A minibinder against a Solirubrobacterales ATPase domain

The starting design is a 92-residue minibinder that lays two helices against a histidine kinase/HSP90-like ATPase domain-containing protein from Solirubrobacterales. All structures and binding outcomes here are computational estimates, and none has been measured.

Target: MPTGTSISERVVELPATAAAAGIARRELAATPGIAGELGYKALLMTSELIAVFVADIEPRPERVLRLAIHVARERVRVEVAGDAPEVSPDALLHSRETPSLGGMGLQIVDRMADNWGVHSDDGAEIIWFELTR

Starting binder: EEEEEEEEEEEKLKRLTKLFLKRVKYSIEETIEIGKDLIEYADNNNDNSPDSRKALKKEFAEYIKIRLPIILKKLREIFKLIIKVRRRRRRR

Predicted starting complex, target first:
């Protein structure tokens, strides 16, 4: 079922490097239809999704991440896709013994997002969150 | 042969230490950059009402409360790894 009127959609390729999170935040800040508390949450969580892919692996500047931002009247969805992270997102979220810095980001997303998830598509890992208003 | 094995273990510890420092540096630098970008976002959206400033402070504070303990836990786990490697070398 459609969830409402779409306001904007943005898809951007990012380098799989430390610079990616800043670029993603700038892309998100430029996206129409996001404001206030929802904007603050989206900036924080997008930064943490990127960290899952870059904080715990060696930089691979020849590789790219794909950022997709979908804004609708009642919902914002952000997806980050890239090569599978070294440790699965489920293991990162539930590990108490040796949390990676990327696993820290998923704990933040789990606490602050209205919904989030992970799926794989042809070798790529896609991690997403949603915020409702 | 034993010399090569000892050098290989030492190089692994150096790599782990360097990786750890790089990860901590990344985390600290990103926290600062995120804070700057949140302030800029609020300014660019003329979002300076008391309620908006309260929401900004609330969200960033919650973020920091989650992040800081995890960094400290990671530091402790790296020390455990270093101690474990040193015990293996003492068995010789």
């Amino acid at each position: 079922m459609p969830t409402g009127t779409s306001i904007s959609e943005r898809v951007v390729e990012l380098p799989a490097t430390a610079a990616a999170a800043g670029i993603a935040r700038r892309e998100l800040a430029a996206t129409p239809g996001i404001a206030g508390e929802l904007g603050y949450k989206a900036l924080l969580m997008t930064s943490e999704l990127i960290a899952v892919f870059v904080a715990d692996i060696e930089p691979r500047p020849e590789r790219v991440l794909r950022l997709a931002i979908h804004v609708a009247r009642e919902r914002v969805r952000v997806e980050v896709a890239g090569d599978a992270p070294e440790v699965s997102p489920d293991a990162l979220l539930h590990s108490r013994e040796t949390p990676s810095l990327g696993g820290m980001g998923l704990q933040i997303v789990d606490r602050m997002a209205d919904n989030w998830g992970v799926h794989s598509d042809d070798g790529a890992e896609i991690i997403w969150f949603e915020l409702t208003r | 042969e034993e010399e090569e094995e000892e050098e290989e273990e030492e190089e692994k510890l150096k790599r782990l230490t360097k990786l750890f420092l790089k990860r901590v540096k990344y985390s600290i630098e990103e926290t600062i950059e995120i804070g700057k970008d949140l302030i800029e976002y609020a300014d660019n959206n003329n979002d300076n009402s008391p309620d908006s400033r309260k929401a900004l402070k609330k969200e960033f504070a919650e973020y920091i409360k989650i992040r800081l303990p995890i960094i400290l836990k990671k530091l402790r786990e790296i020390f455990k790894l270093i101690i474990k490697v040193r015990r293996r070398r003492r068995r010789r």

On the binder's first helix, L38 and Y41 sit against target Y40 and L43, while E30 and D37 pair with target R25. On the second, Y63 and R67 engage target E48, and I66 and I70 cover target I108 and M104. Each round edits the baseline, the best binder so far.

In round 1, I to L at position 66 is predicted to be binding-neutral. Leucine keeps this second-helix position against target I108 and R111 and adds M112. The two similarly sized hydrophobic side chains seem interchangeable here, and I66 stays.

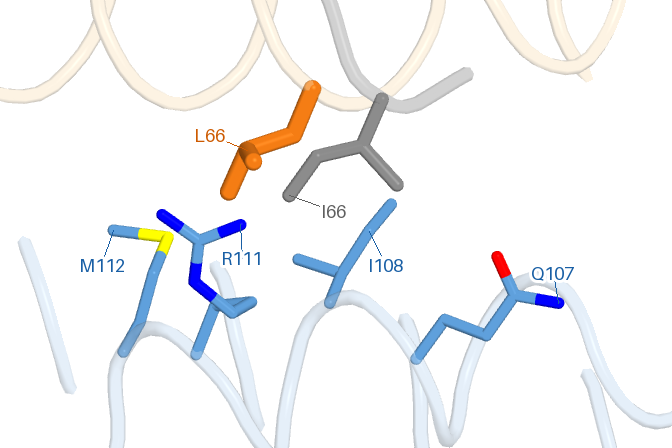
I to L at position 66 beside target Q107, I108, R111 and M112, with the old side chain gray, the new orange and target residues blue. These views use one predicted model apiece and draw its polar contacts as dashes; the text counts only contacts that most of the models share.

Round 2 combines Y to W at position 41, A to W at position 42 and A to M at position 55. The modeled complex suggests that binding loosens. Binder W41 lacks the tyrosine's hydrogen bonds to the target backbone, while W42 and M55 lose the alanines' contacts with target Y40 and E37. The added bulk may fit poorly, but no edit can be singled out, and none is kept.

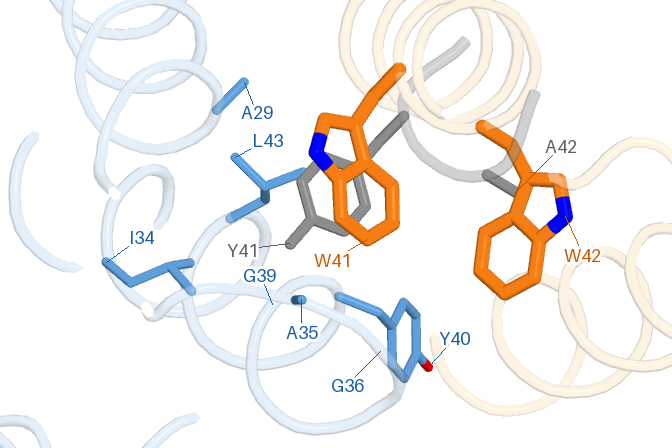
Y to W at position 41 and A to W at position 42, near target A29, Y40 and L43.

After S to K at position 52 in round 3, the binder is expected to match the baseline in affinity. The second-helix serine hydrogen-bonds to target Y40, whereas lysine only grazes it, suggesting that this bond is dispensable. S52 stays.

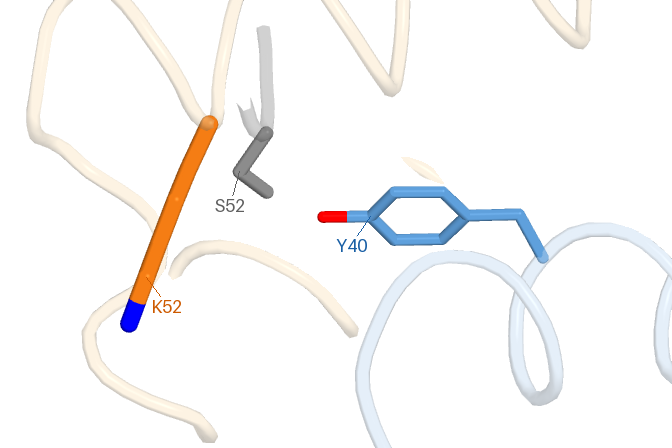
S to K at position 52, beside target Y40.

On the prediction for round 4, L to S at position 56 would make binding weaker. Both side chains touch target Y40 from the second helix, but small, polar serine probably covers the aromatic ring less well. The baseline keeps L56.

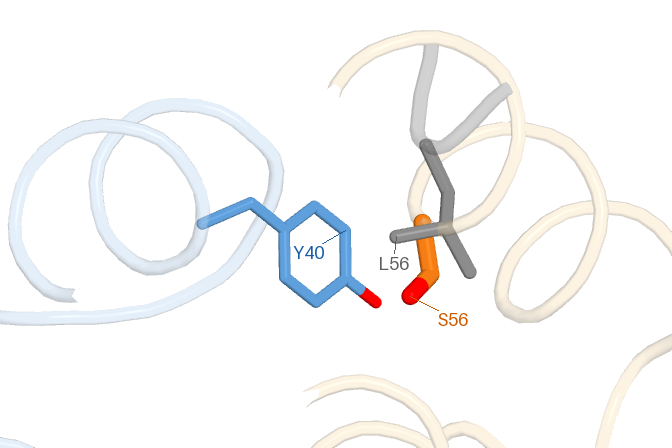
L to S at position 56, beside target Y40.

In round 5, I to L at position 70 is expected to leave affinity intact. The second-helix side chain remains on target M104 and trades target P99 for Q107, apparently an even exchange. The edit is not adopted.

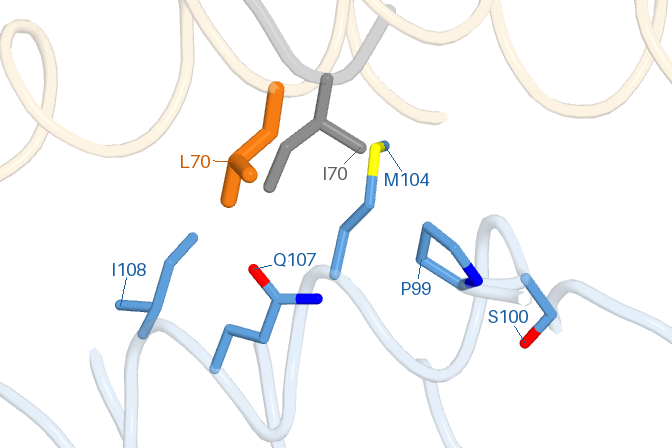
I to L at position 70, near target P99, M104 and Q107.

Round 6 brings L to K at position 56, I to R at position 66 and E to H at position 77: predicted binding worsens sharply. The original residues lie against target Y40, I108 and R111, and T98, respectively. The variant cannot be placed reliably, so its contacts are unknown. Positive charges at two hydrophobic sites, one beside target R111, are a plausible cause. All three edits are dropped.

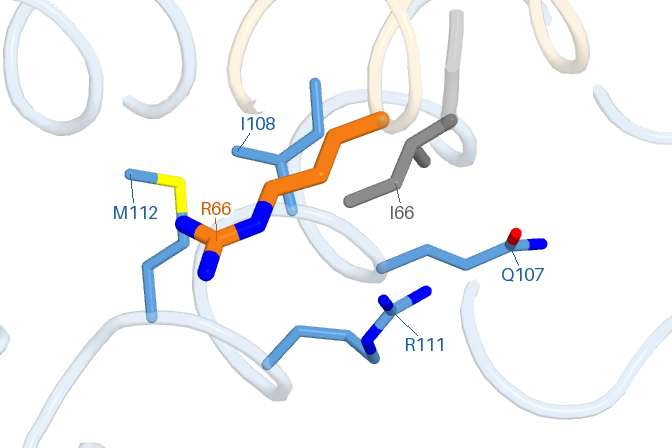
I to R at position 66, with the variant laid onto the earlier pose near target I108 and R111.

In round 7, K to R at position 22 is computed to be neutral for binding. The first-helix lysine forms a salt bridge with target E58, while arginine finds no lasting partner, so that bridge seems to matter little. K22 remains.

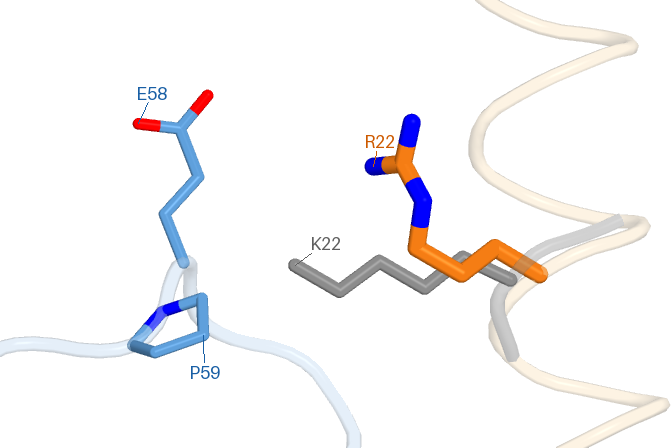
K to R at position 22, near target E58 and P59.

The modeled complex in round 8 suggests that Y to F at position 41 tightens binding. Removing the hydroxyl ends the hydrogen bonds to the backbone of target I34 and A35. The ring now rests against those residues and retains target A29, G39, Y40 and L43. This largely nonpolar pocket may not repay the cost of stripping water from a hydroxyl. F41 enters the baseline.

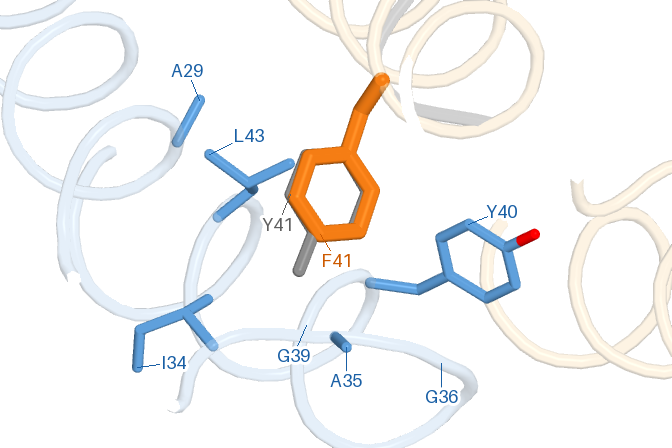
Y to F at position 41, among target A29, I34, A35, Y40 and L43.

After S to V at position 52 in round 9, the binder is predicted to lose affinity. The hydrogen bond to target Y40 goes, but lysine gave that up without penalty. Valine's branched shape may instead disturb the helix or nearby packing, as binder L38 also leaves target L44. S52 is retained.

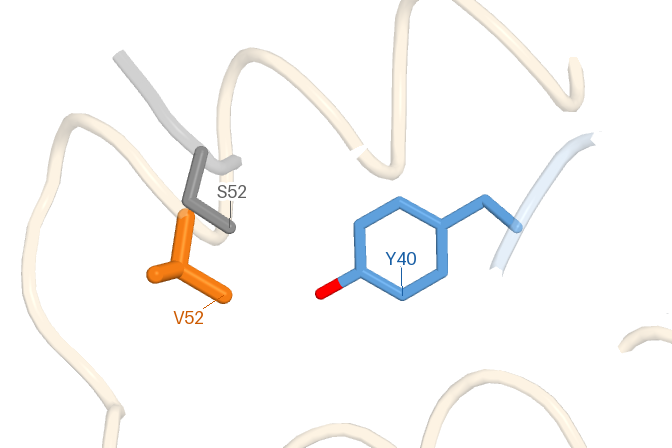
S to V at position 52, beside target Y40.

On the prediction for round 10, D to E at position 47 would make binding no different. In the binder's loop, aspartate only brushes target G36 and Y40. The longer glutamate hydrogen-bonds to the G36 backbone without evident benefit and is not kept.

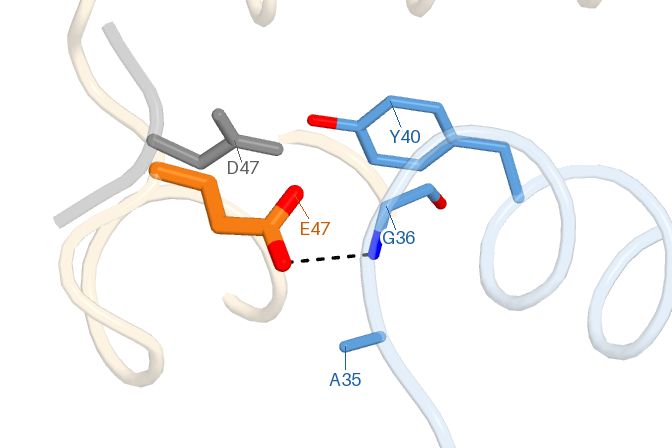
D to E at position 47, near target A35, G36 and Y40.

In round 11, E to A at position 30, F to L at position 60 and R to E at position 67 are together expected to lower affinity greatly. Binder position 30 loses its salt bridge to target R25, and position 60 its faint contact with target L44. At position 67, an acid replaces the partner of target E48. Broken charge pairing is the likely cause, though the edits are not separated. The baseline stands.

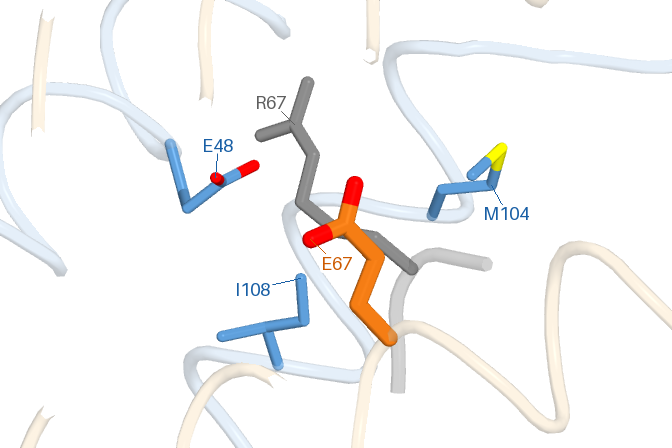
R to E at position 67, near target E48, M104 and I108.

Round 12 turns to E to Q at position 33: predicted binding holds. Either side chain only skims target R25 from the first helix, so this charge appears peripheral. E33 stays.

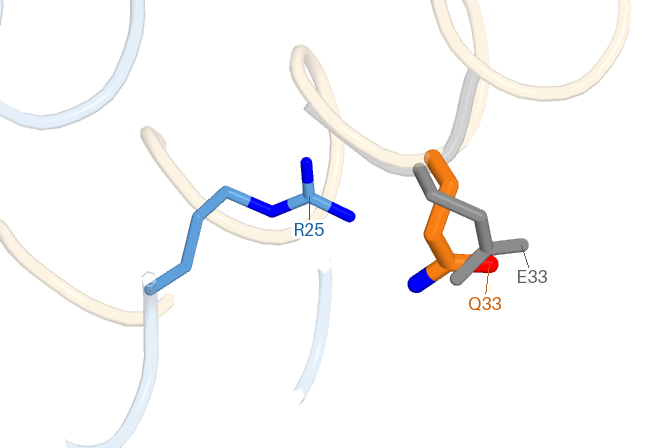
E to Q at position 33, beside target R25.

In round 13, Y to W at position 63 is a predicted gain for binding. Tryptophan preserves the packing against target L44 and E48 and the hydrogen bond to E48, and touches target M112 in place of I108. Its larger ring probably fills this patch better while still offering a hydrogen-bond donor. W63 is carried forward.

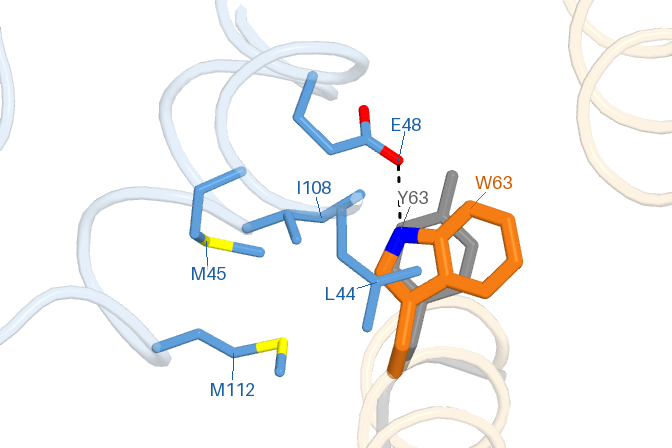
Y to W at position 63, among target L44, E48, I108 and M112.

Round 14 joins L to E at position 16, F to Y at position 41 and A to F at position 55. The modeled complex suggests much looser binding. Binder E16 loses leucine's contact with target P99, Y41 regains its backbone hydrogen bonds, and F55 adds target K41 to E37 and Y40. The return to tyrosine undoes an earlier gain and probably contributes, but each edit's share is unknown. None is kept.

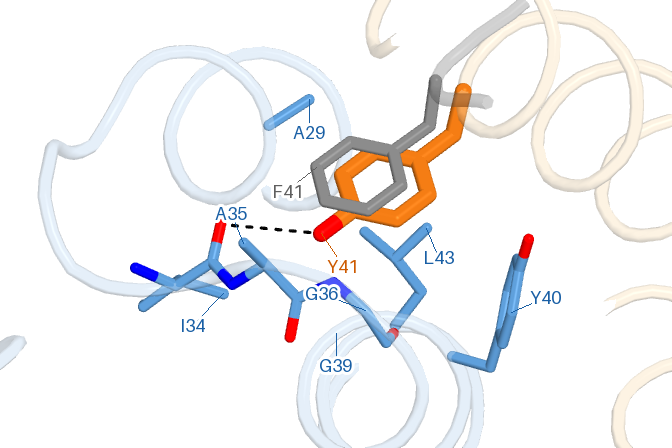
F to Y at position 41, among target A29, I34, A35, Y40 and L43.

After L to T at position 16 in round 15, the binder is expected to show less affinity than the baseline. The first-helix leucine leans on P99 in a target loop, and the shorter, more polar threonine makes no stable contact. Hydrophobic reach seems useful here, and L16 stays.

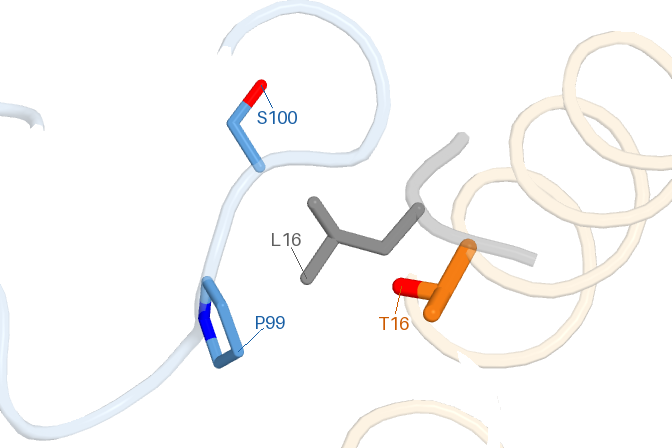
L to T at position 16, near target P99 and S100.

On the prediction for round 16, K to L at position 12, L to M at position 56 and R to K at position 67 would make binding stronger. Binder position 12, previously free of the target, now just reaches P99, and M56 keeps a hydrophobic contact with target Y40. In the baseline, binder R67 touches only target I108; K67 keeps that contact and restores the salt bridge to target E48. The credit belongs to the set, and all three enter the baseline.

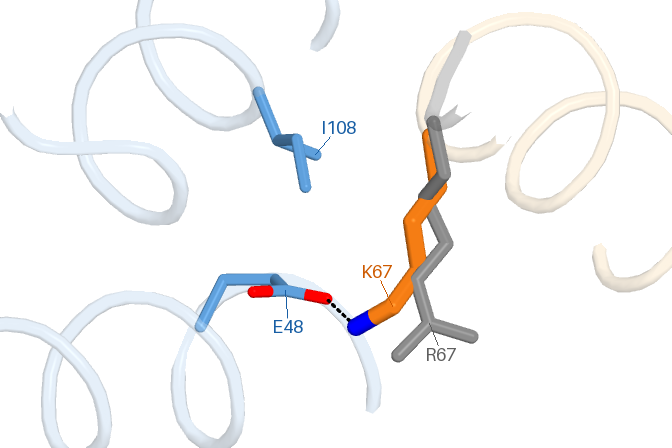
R to K at position 67, near target E48 and I108.

In round 17, F to V at position 20 is expected to leave affinity about where it is. This first-helix position moves from target L101 and M104 to P99 and S100. Binder I71, I78 and L81 gain contacts in the same region, perhaps offsetting the lost ring. F20 remains.

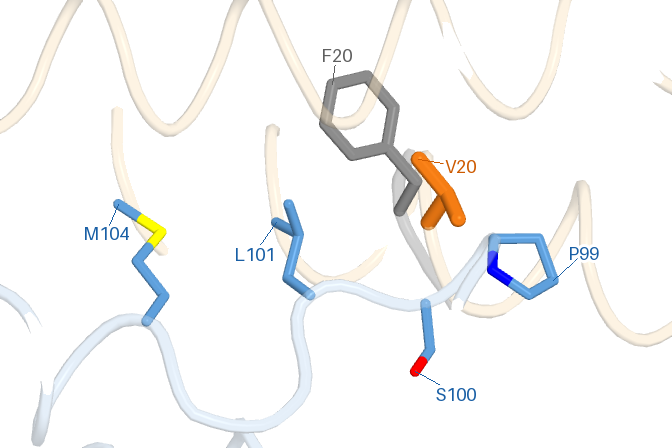
F to V at position 20, near target P99, S100, L101 and M104.

Round 18 covers F to R at position 20, W to K at position 63 and I to W at position 66: computed binding falls steeply. No dependable arrangement of the complex emerges, so new contacts cannot explain the result. Charges replace rings that covered target L101, M104, L44 and M112, and extra bulk arrives beside target I108; any of these could contribute. The set is dropped.

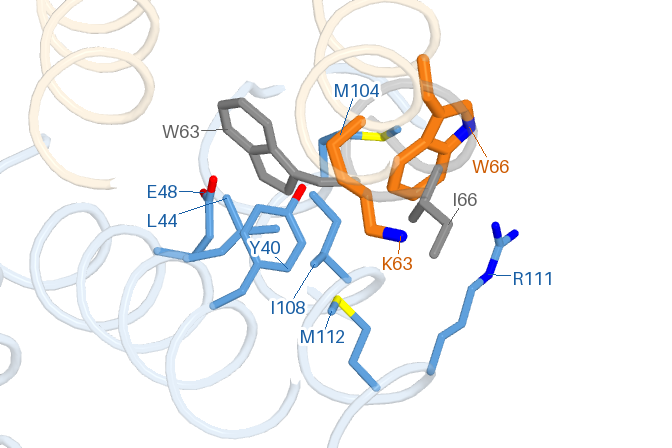
W to K at position 63 and I to W at position 66, near target L44, E48, I108 and M112.

In round 19, K to L at position 74 is a predicted loss for binding. The second-helix lysine lies along target L101 and M104, whereas leucine makes only glancing contact with P99 and L101. Lysine's long, flexible chain may supply reach that leucine lacks. K74 stays.

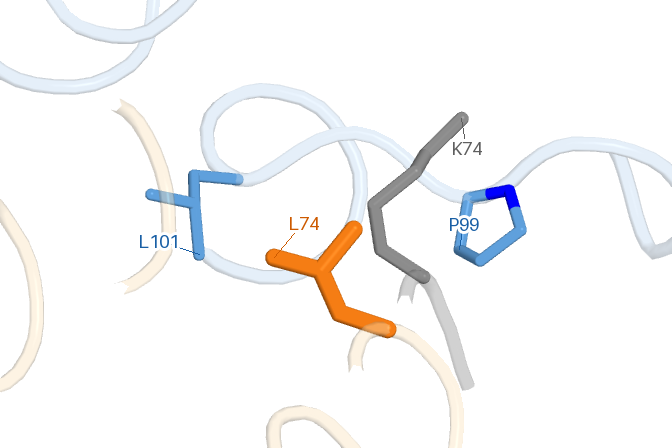
K to L at position 74, with the old binder laid onto the new pose near target P99 and L101.

The best design overall is the one from round 16. It carries K to L at position 12, Y to F at position 41, L to M at position 56, Y to W at position 63 and R to K at position 67. It is predicted to bind far better than the start, and its interface is modeled with confidence.

Final binder: EEEEEEEEEEELLKRLTKLFLKRVKYSIEETIEIGKDLIEFADNNNDNSPDSRKAMKKEFAEWIKIKLPIILKKLREIFKLIIKVRRRRRRR

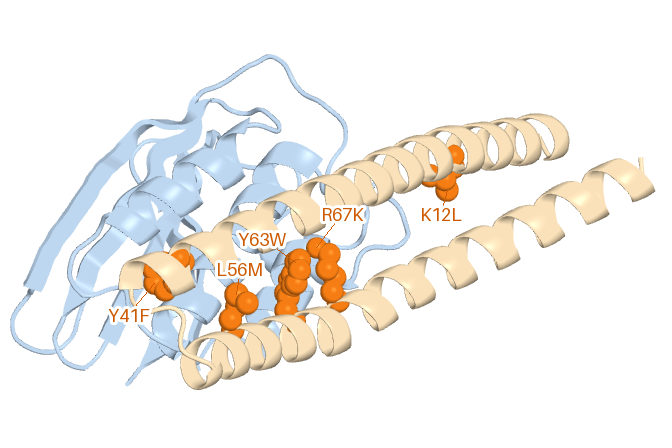
The final complex, with the target pale blue, the binder pale orange and side chains that differ from the start as orange spheres.

The predictions favor a binder that covers the target's nonpolar patches with well-fitted side chains. That means phenylalanine at binder position 41 for the pocket around target A29, I34 and L43, and tryptophan at position 63, spanning target L44 and M112 while hydrogen-bonding to E48. Leucine or methionine suits binder position 56 against target Y40, and either isoleucine or leucine serves at positions 66 and 70. Binder L16 and K74 appear to need their length to reach the target's stretch from P99 to M104.

Around these patches, the favored designs pair binder E30 and D37 with target R25, and binder R23 and K67 with target E48, although no single edit isolates those bridges. The polar contacts at binder positions 22, 33 and 47 seem to offer little leverage. The predictions argue against small polar residues at positions 16 and 56, valine at 52 and leucine at 74. With less certainty about individual edits, they also disfavor crowding positions 41, 42 and 55, breaking the charge pairs at 30 and 67, and putting charges where hydrophobic side chains cover the target.